User: Which surface of the target does this minibinder cover? The target is coenzyme PQQ synthesis protein D (PqqD) from Paenibacillus.

Target: MASYIHKEKFEVLELDGESVILNADAFMVTTLNEVGSFCWSLLHEPCTIRQMIQTVQTHYAVEDESIEQDIEQFVTHLMDCGLIRHAS

Starting binder: MKELKEKPKKFSRTLPFEEFFEESIKGNEDLKEFLEEIEREYLEGKDDPKEVALIYLEAIKLFRKYGSSPYARERIKKILARKYGLKPN

The two are predicted to dock like this:
Amino acid sequence: MASYIHKEKFEVLELDGESVILNADAFMVTTLNEVGSFCWSLLHEPCTIRQMIQTVQTHYAVEDESIEQDIEQFVTHLMDCGLIRHAS
Amino acid sequence: MKELKEKPKKFSRTLPFEEFFEESIKGNEDLKEFLEEIEREYLEGKDDPKEVALIYLEAIKLFRKYGSSPYARERIKKILARKYGLKPN
């Protein structure tokens, strides 16, 4: 039920399917690999972890459920870094 | 077995800007030289460290996309100067 959305104040620089996000206030950089960048693109709109898992599994044709833990850890990490927020 | 080791373990990694900067230029002398040119030509005397960080990140991105030729370097400088309102020193 909880939805997430990225905050819009961060500069995002994309190269070859990977992304670099600058948190200028903290002088911290977050790099996203290809799958992370894809997930980040879903966060332009409110997105639940369940929706993100389903979209990633469909897009990459992944049958391994370990991707679910990876996505949960990703969302937790971005929340901890202050890059995303609860949408509602 | 090899495929399992290639599975991405980590979608994201967070590190200080200075560490990212050093990793970016490690073993890439052309990029290091280019960023020093940017600093000398546009950034000397600039006192907004957040904007300076953004300019460095964008320079790194554009350098990786367009390469290190003299033509590419001048084109990147024009892009950065226009986007960030930079005037040559």

Reply: It covers a largely hydrophobic sheet face and a neighbouring pocket between helices. A binder strand pairs with the target strand running through Val29 and Thr31, the loop before it reaches the pocket, and binder helices lie across the sheet. All structures and binding outcomes here are predictions from a modelled interface, not measurements.

User: Binder Phe17, in the first helix, touches target Val29 and makes a backbone hydrogen bond with target Phe27. What does F17V do?

Reply: It is predicted to be harmless, and the start remains the running best. Valine keeps both interactions and also rests against target Phe27, so a smaller hydrophobic side chain seems sufficient.

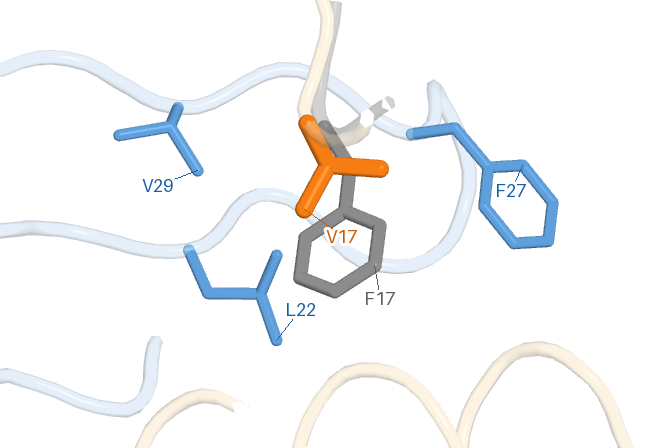
F17V beside target Phe27 and Val29, with the old side chain gray, the new one orange and target residues blue. Each close-up shows one of several predicted models, with close polar atoms joined by dashes; the text goes by what most predictions agree on, which may be fewer bonds.

User: Binder Phe11, in the loop, sits among target Val35, Gly36, Cys39, Ile67, Asp70, Ile71 and Phe74. What about F11I?

Reply: The predicted effect is neutral, so phenylalanine stays. Isoleucine reaches only Asp70 and Phe74 of that group, but keeps a backbone hydrogen bond to target Asn33, which may help hold the loop.

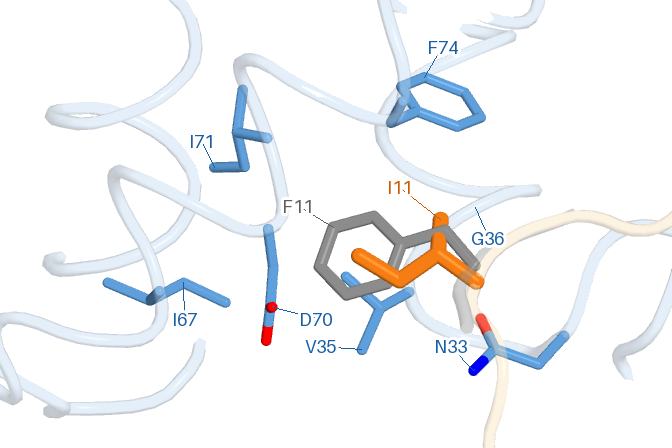
F11I with target Asn33, Asp70 and Phe74.

User: Binder Lys61, in the third helix, leans on target Leu13. How does K61H fare?

Reply: This mutation is predicted to be helpful, and the mutant becomes the running best. Histidine touches target Glu14 as well as Leu13, and binder Lys50 gains contact with target Phe27. A compact ring may fit this strand better than a flexible chain.

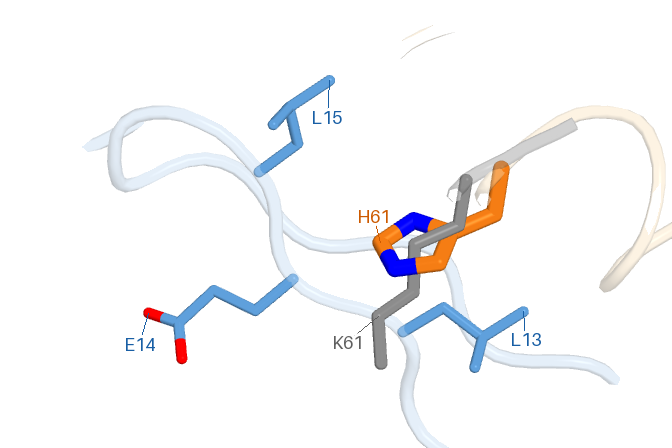
K61H with target Leu13, Glu14 and Leu15.

User: Binder Lys9, in the loop, only grazes target Asp70. What happens with K9S?

Reply: Expected affinity is about the same, so it is not kept. Serine meets target Gln73 and Phe74, and binder Lys10 forms a salt bridge with target Asp70, while binder Phe11 loses target Ile67. These shifts may cancel.

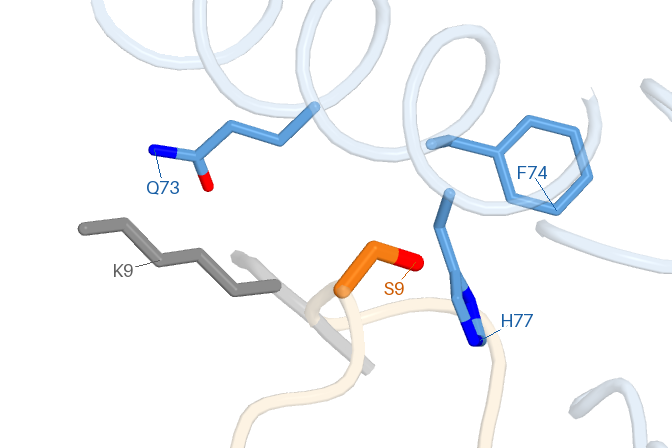
K9S with target Gln73 and Phe74, the old binder overlaid on the new pose.

User: Back at binder Phe11, in the pocket between the target helices, what does F11Y do?

Reply: It is predicted to be harmless, without displacing the running best. Tyrosine keeps the pocket contacts except target Ile67, while binder Lys9 reaches target His77 and binder Lys10 pairs with target Asp70. The site appears to accept several bulky side chains.

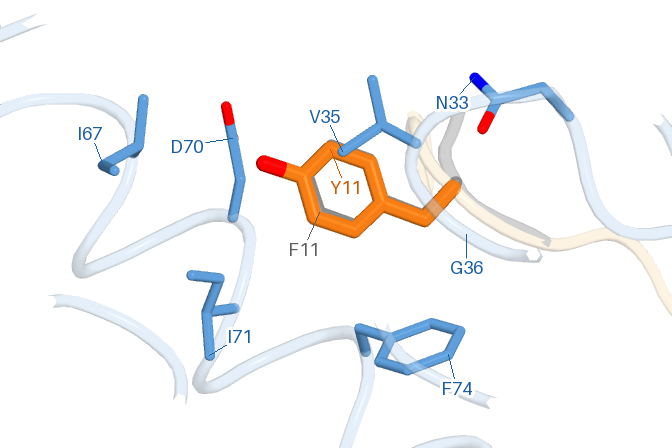
F11Y with target Val35, Ile67 and Phe74.

User: Binder Leu54, in the third helix, touches target Glu11 and Leu22. And L54N?

Reply: No real change is predicted, and leucine stays. Asparagine retains only target Leu22, suggesting that leucine's contact with the glutamate contributes little.

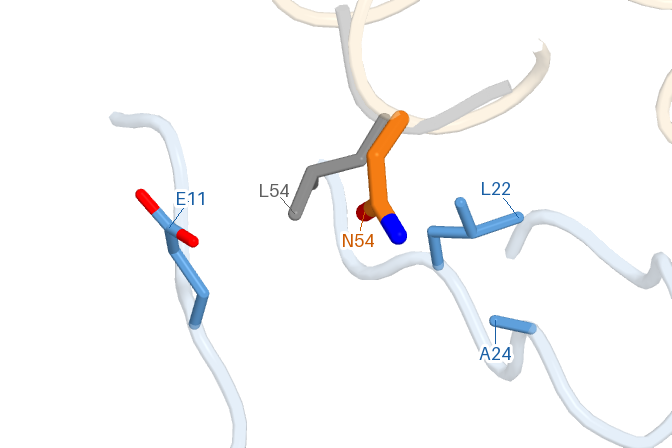
L54N with target Glu11, Leu22 and Ala24.

User: Binder Pro8, in the loop, just brushes target Asp70. What comes of P8D?

Reply: The prediction is a tie, so proline remains. Aspartate lies against target Val35 and makes a backbone hydrogen bond to target Asn33, while binder Lys9 bonds with target Asp64 and Ser66. Competition from water may limit what these polar bonds add.

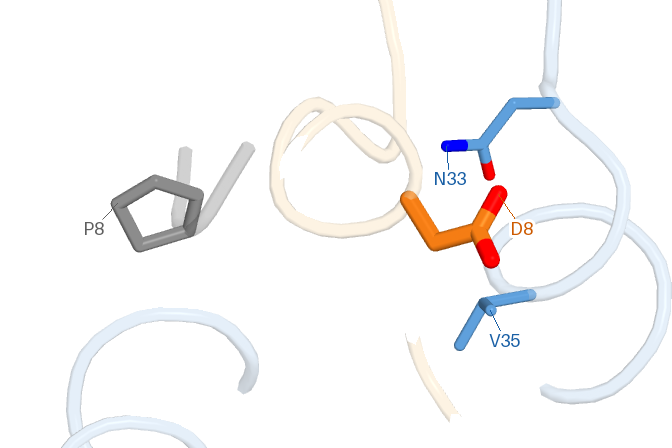
P8D with target Asn33 and Val35, the old binder overlaid on the new pose.

User: Binder His61 rests on target Leu13 and Glu14. What about H61R?

Reply: That is expected to reduce affinity, so histidine stays. Arginine touches only target Leu13, binder Leu57 loses target Val20, and binder Lys65 loses target Leu15, though binder Leu4 gains target Val35. Like lysine, this long cationic side chain may seat the helix less snugly.

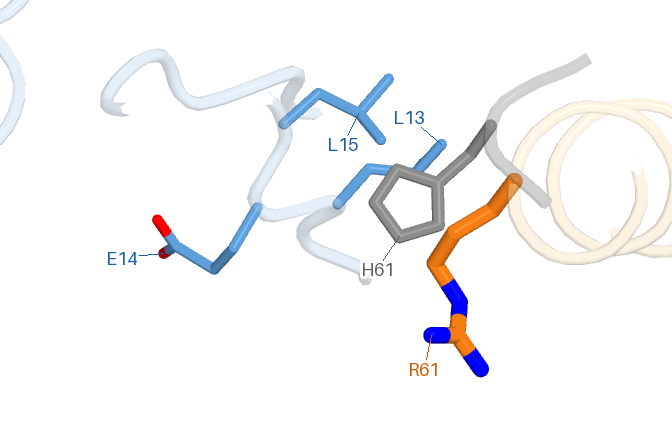
H61R with target Leu13, Glu14 and Leu15.

User: Binder Lys50, in the third helix, contacts target Ala24 and Phe27 and forms a salt bridge with target Asp25. How does K50Y fare?

Reply: It is a predicted loss and is dropped. Tyrosine touches target Leu22 and Ala24 and hydrogen-bonds to the backbone of target Glu11, but the salt bridge disappears. Binder Leu15, Phe20 and Pro49 also lose sheet contacts, although binder Phe17 gains target Phe27. The missing charge pair and disturbed packing probably outweigh the additions.

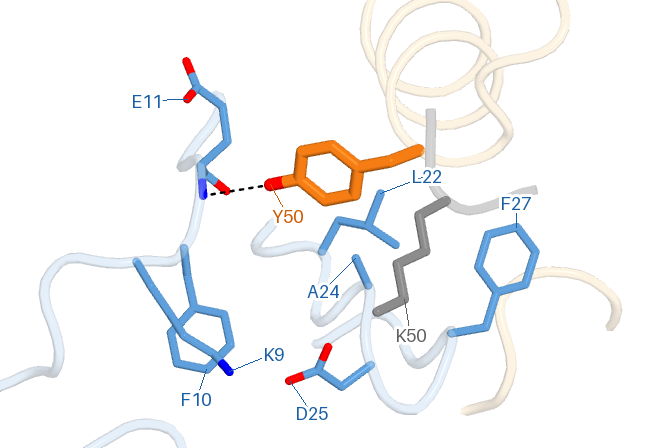
K50Y with target Glu11, Leu22, Asp25 and Phe27.

User: And K50R, replacing that same lysine beside target Ala24, Asp25 and Phe27?

Reply: This mutant is predicted to match the running best, which stands. Arginine preserves those contacts and the salt bridge, supporting the idea that a long, positive side chain suits this spot.

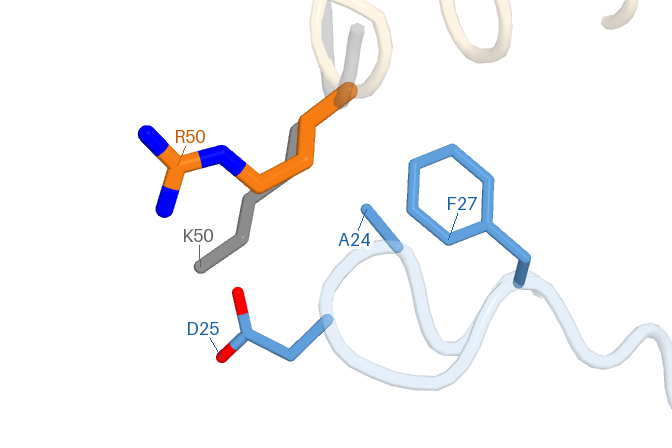
K50R with target Ala24, Asp25 and Phe27.

User: Binder Ser12, in the strand, touches target Phe74. What does S12F do?

Reply: Its predicted effect is neutral, and serine is retained. Phenylalanine lies against both target Phe74 and His77, so there seems to be room for a ring but little reward for it.

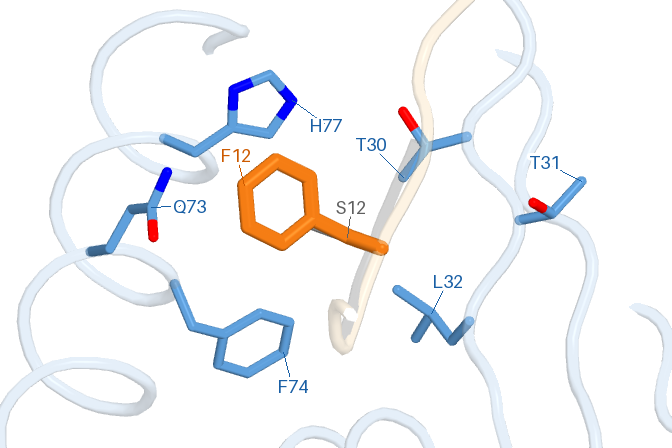
S12F with target Phe74 and His77.

User: Binder Lys10, in the loop, makes a backbone hydrogen bond to target Asn33. What about K10H?

Reply: It is predicted to be harmless, though not carried forward. Histidine makes the same bond, presumably because a backbone interaction depends little on the side chain.

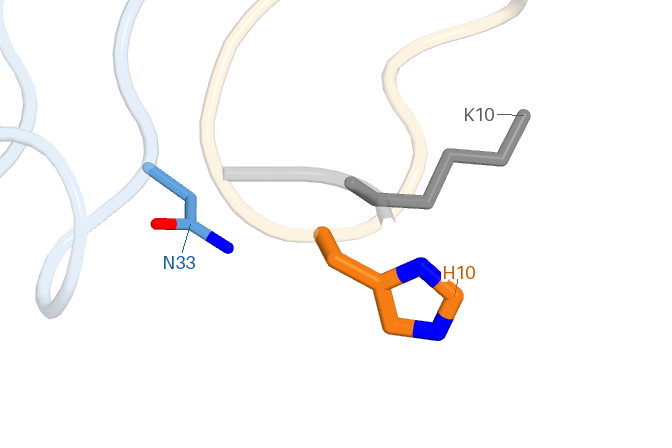
K10H with target Asn33.

User: Binder Pro49, early in the third helix, sits against target Phe27. How does P49L do?

Reply: Predicted affinity holds steady, and proline stays. Leucine meets the same ring, so either nonpolar side chain seems adequate to cover it.

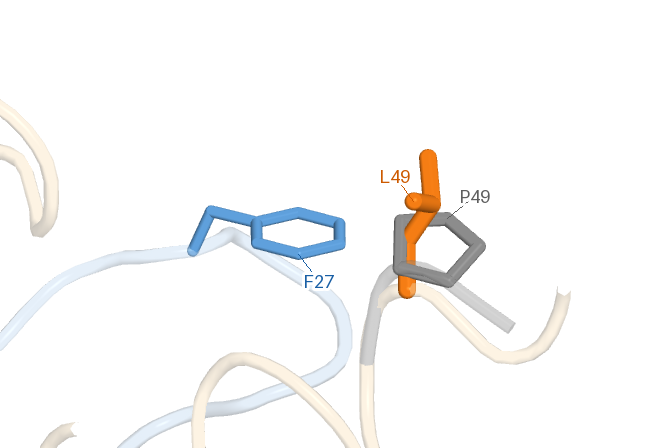
P49L with target Phe27.

User: Returning to binder Pro8 and its faint contact with target Asp70, what does P8R do?

Reply: Neither a gain nor a loss is predicted, so it is set aside. Arginine forms salt bridges with target Asp64 and Asp70, hydrogen-bonds to target Ser66 and touches target Ile67. These contacts do not explain the tie; with aspartate also neutral, charge here appears to matter little.

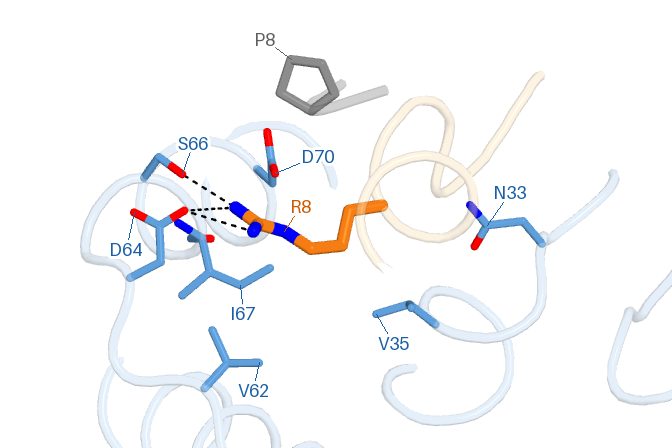
P8R with target Asp64, Ser66, Ile67 and Asp70, the old binder overlaid on the new pose.

User: What about K9H, where the binder's lysine skims target Asp70?

Reply: The mutation is predicted to be harmless, leaving the running best unchanged. Histidine hardly reaches target Gln73, and binder Lys10 again pairs with target Asp70. As with serine, the position looks peripheral.

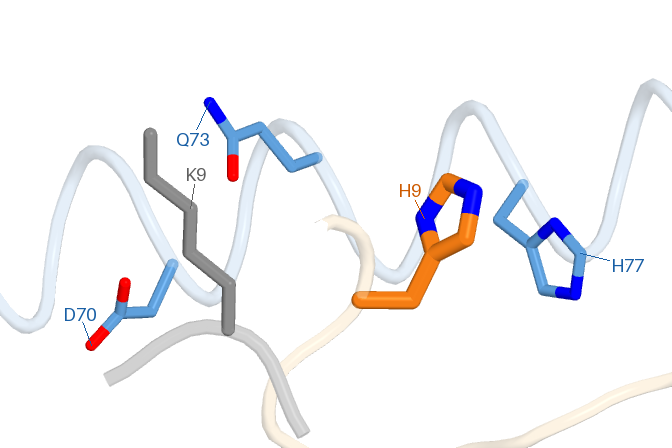
K9H with target Asp70, Gln73 and His77.

User: Binder Pro16, at the strand's end, rests on target Met28. What happens with P16S?

Reply: The predicted effect is again neutral, and proline is kept. Serine makes only glancing contact with target Phe27, Met28 and Val29. Backbone pairing on either side may be enough to secure this stretch.

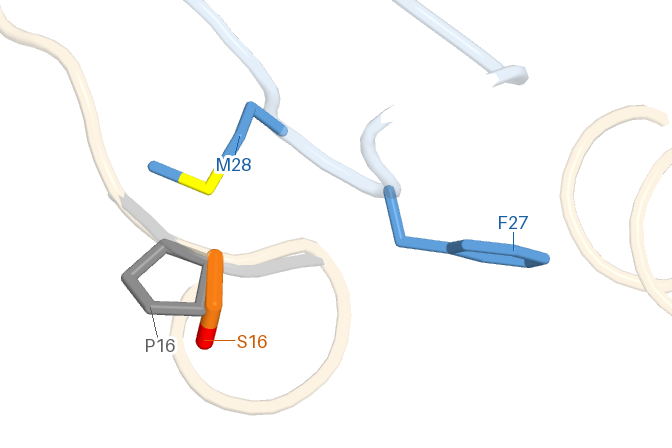
P16S with target Phe27 and Met28.

User: Binder Leu54 still touches target Glu11 and Leu22. What does L54R do?

Reply: It is expected to enhance affinity, and this mutant becomes the running best. Arginine contacts only target Leu22, just as asparagine does in its tie, so contacts alone do not explain the gain. Longer-range attraction to target Glu11 is possible, but arginine forms no modelled salt bridge with it.

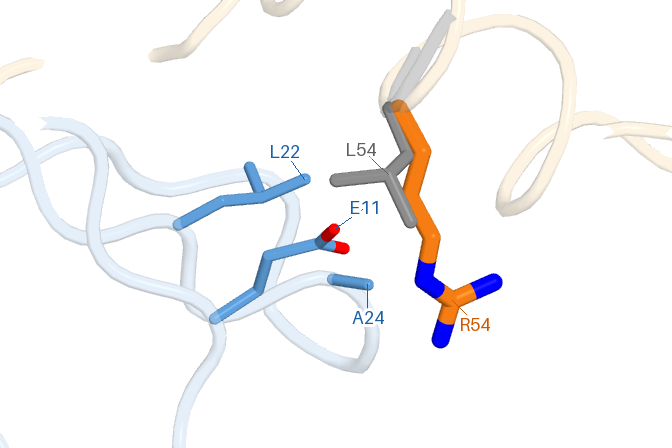
L54R with target Glu11, Leu22 and Ala24.

User: Which design is best overall?

Reply: The one carrying K61H and L54R. It shows a large predicted gain over the start, and its interface is modelled with confidence.

Final binder: MKELKEKPKKFSRTLPFEEFFEESIKGNEDLKEFLEEIEREYLEGKDDPKEVARIYLEAIHLFRKYGSSPYARERIKKILARKYGLKPN

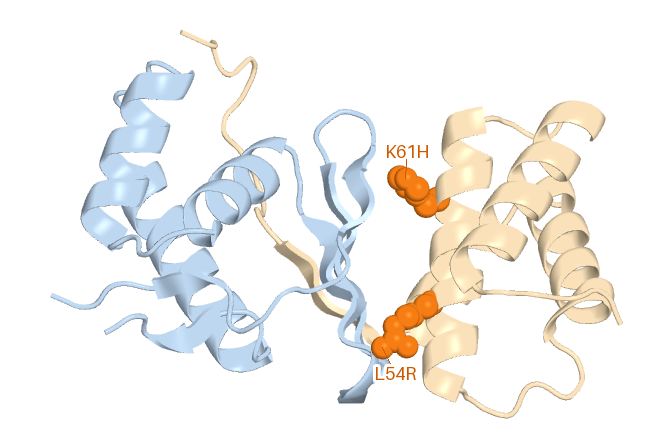
The final complex, with the target pale blue, the binder pale orange and the K61H and L54R side chains as orange spheres.

User: What does this target want from a binder?

Reply: The predictions favor backbone pairing from binder Phe11, Arg13, Leu15 and Phe17 to target Asn33, Thr31, Val29 and Phe27. Around that, a bulky side chain at binder position 11 occupies the pocket, and nonpolar ones at 17 and 49 cover the sheet. Binder Leu15, Phe20 and Leu57 add hydrophobic cover, though no mutant tests them.

The clearest preferences lie in the binder's third helix: lysine or arginine at 50 to pair with target Asp25, arginine at 54 over target Leu22, and histidine at 61 against target Leu13 and Glu14. The predictions argue against tyrosine at 50 and long cationic side chains at 61, and against counting on extra contacts from binder positions 8, 9 or 12 to improve binding.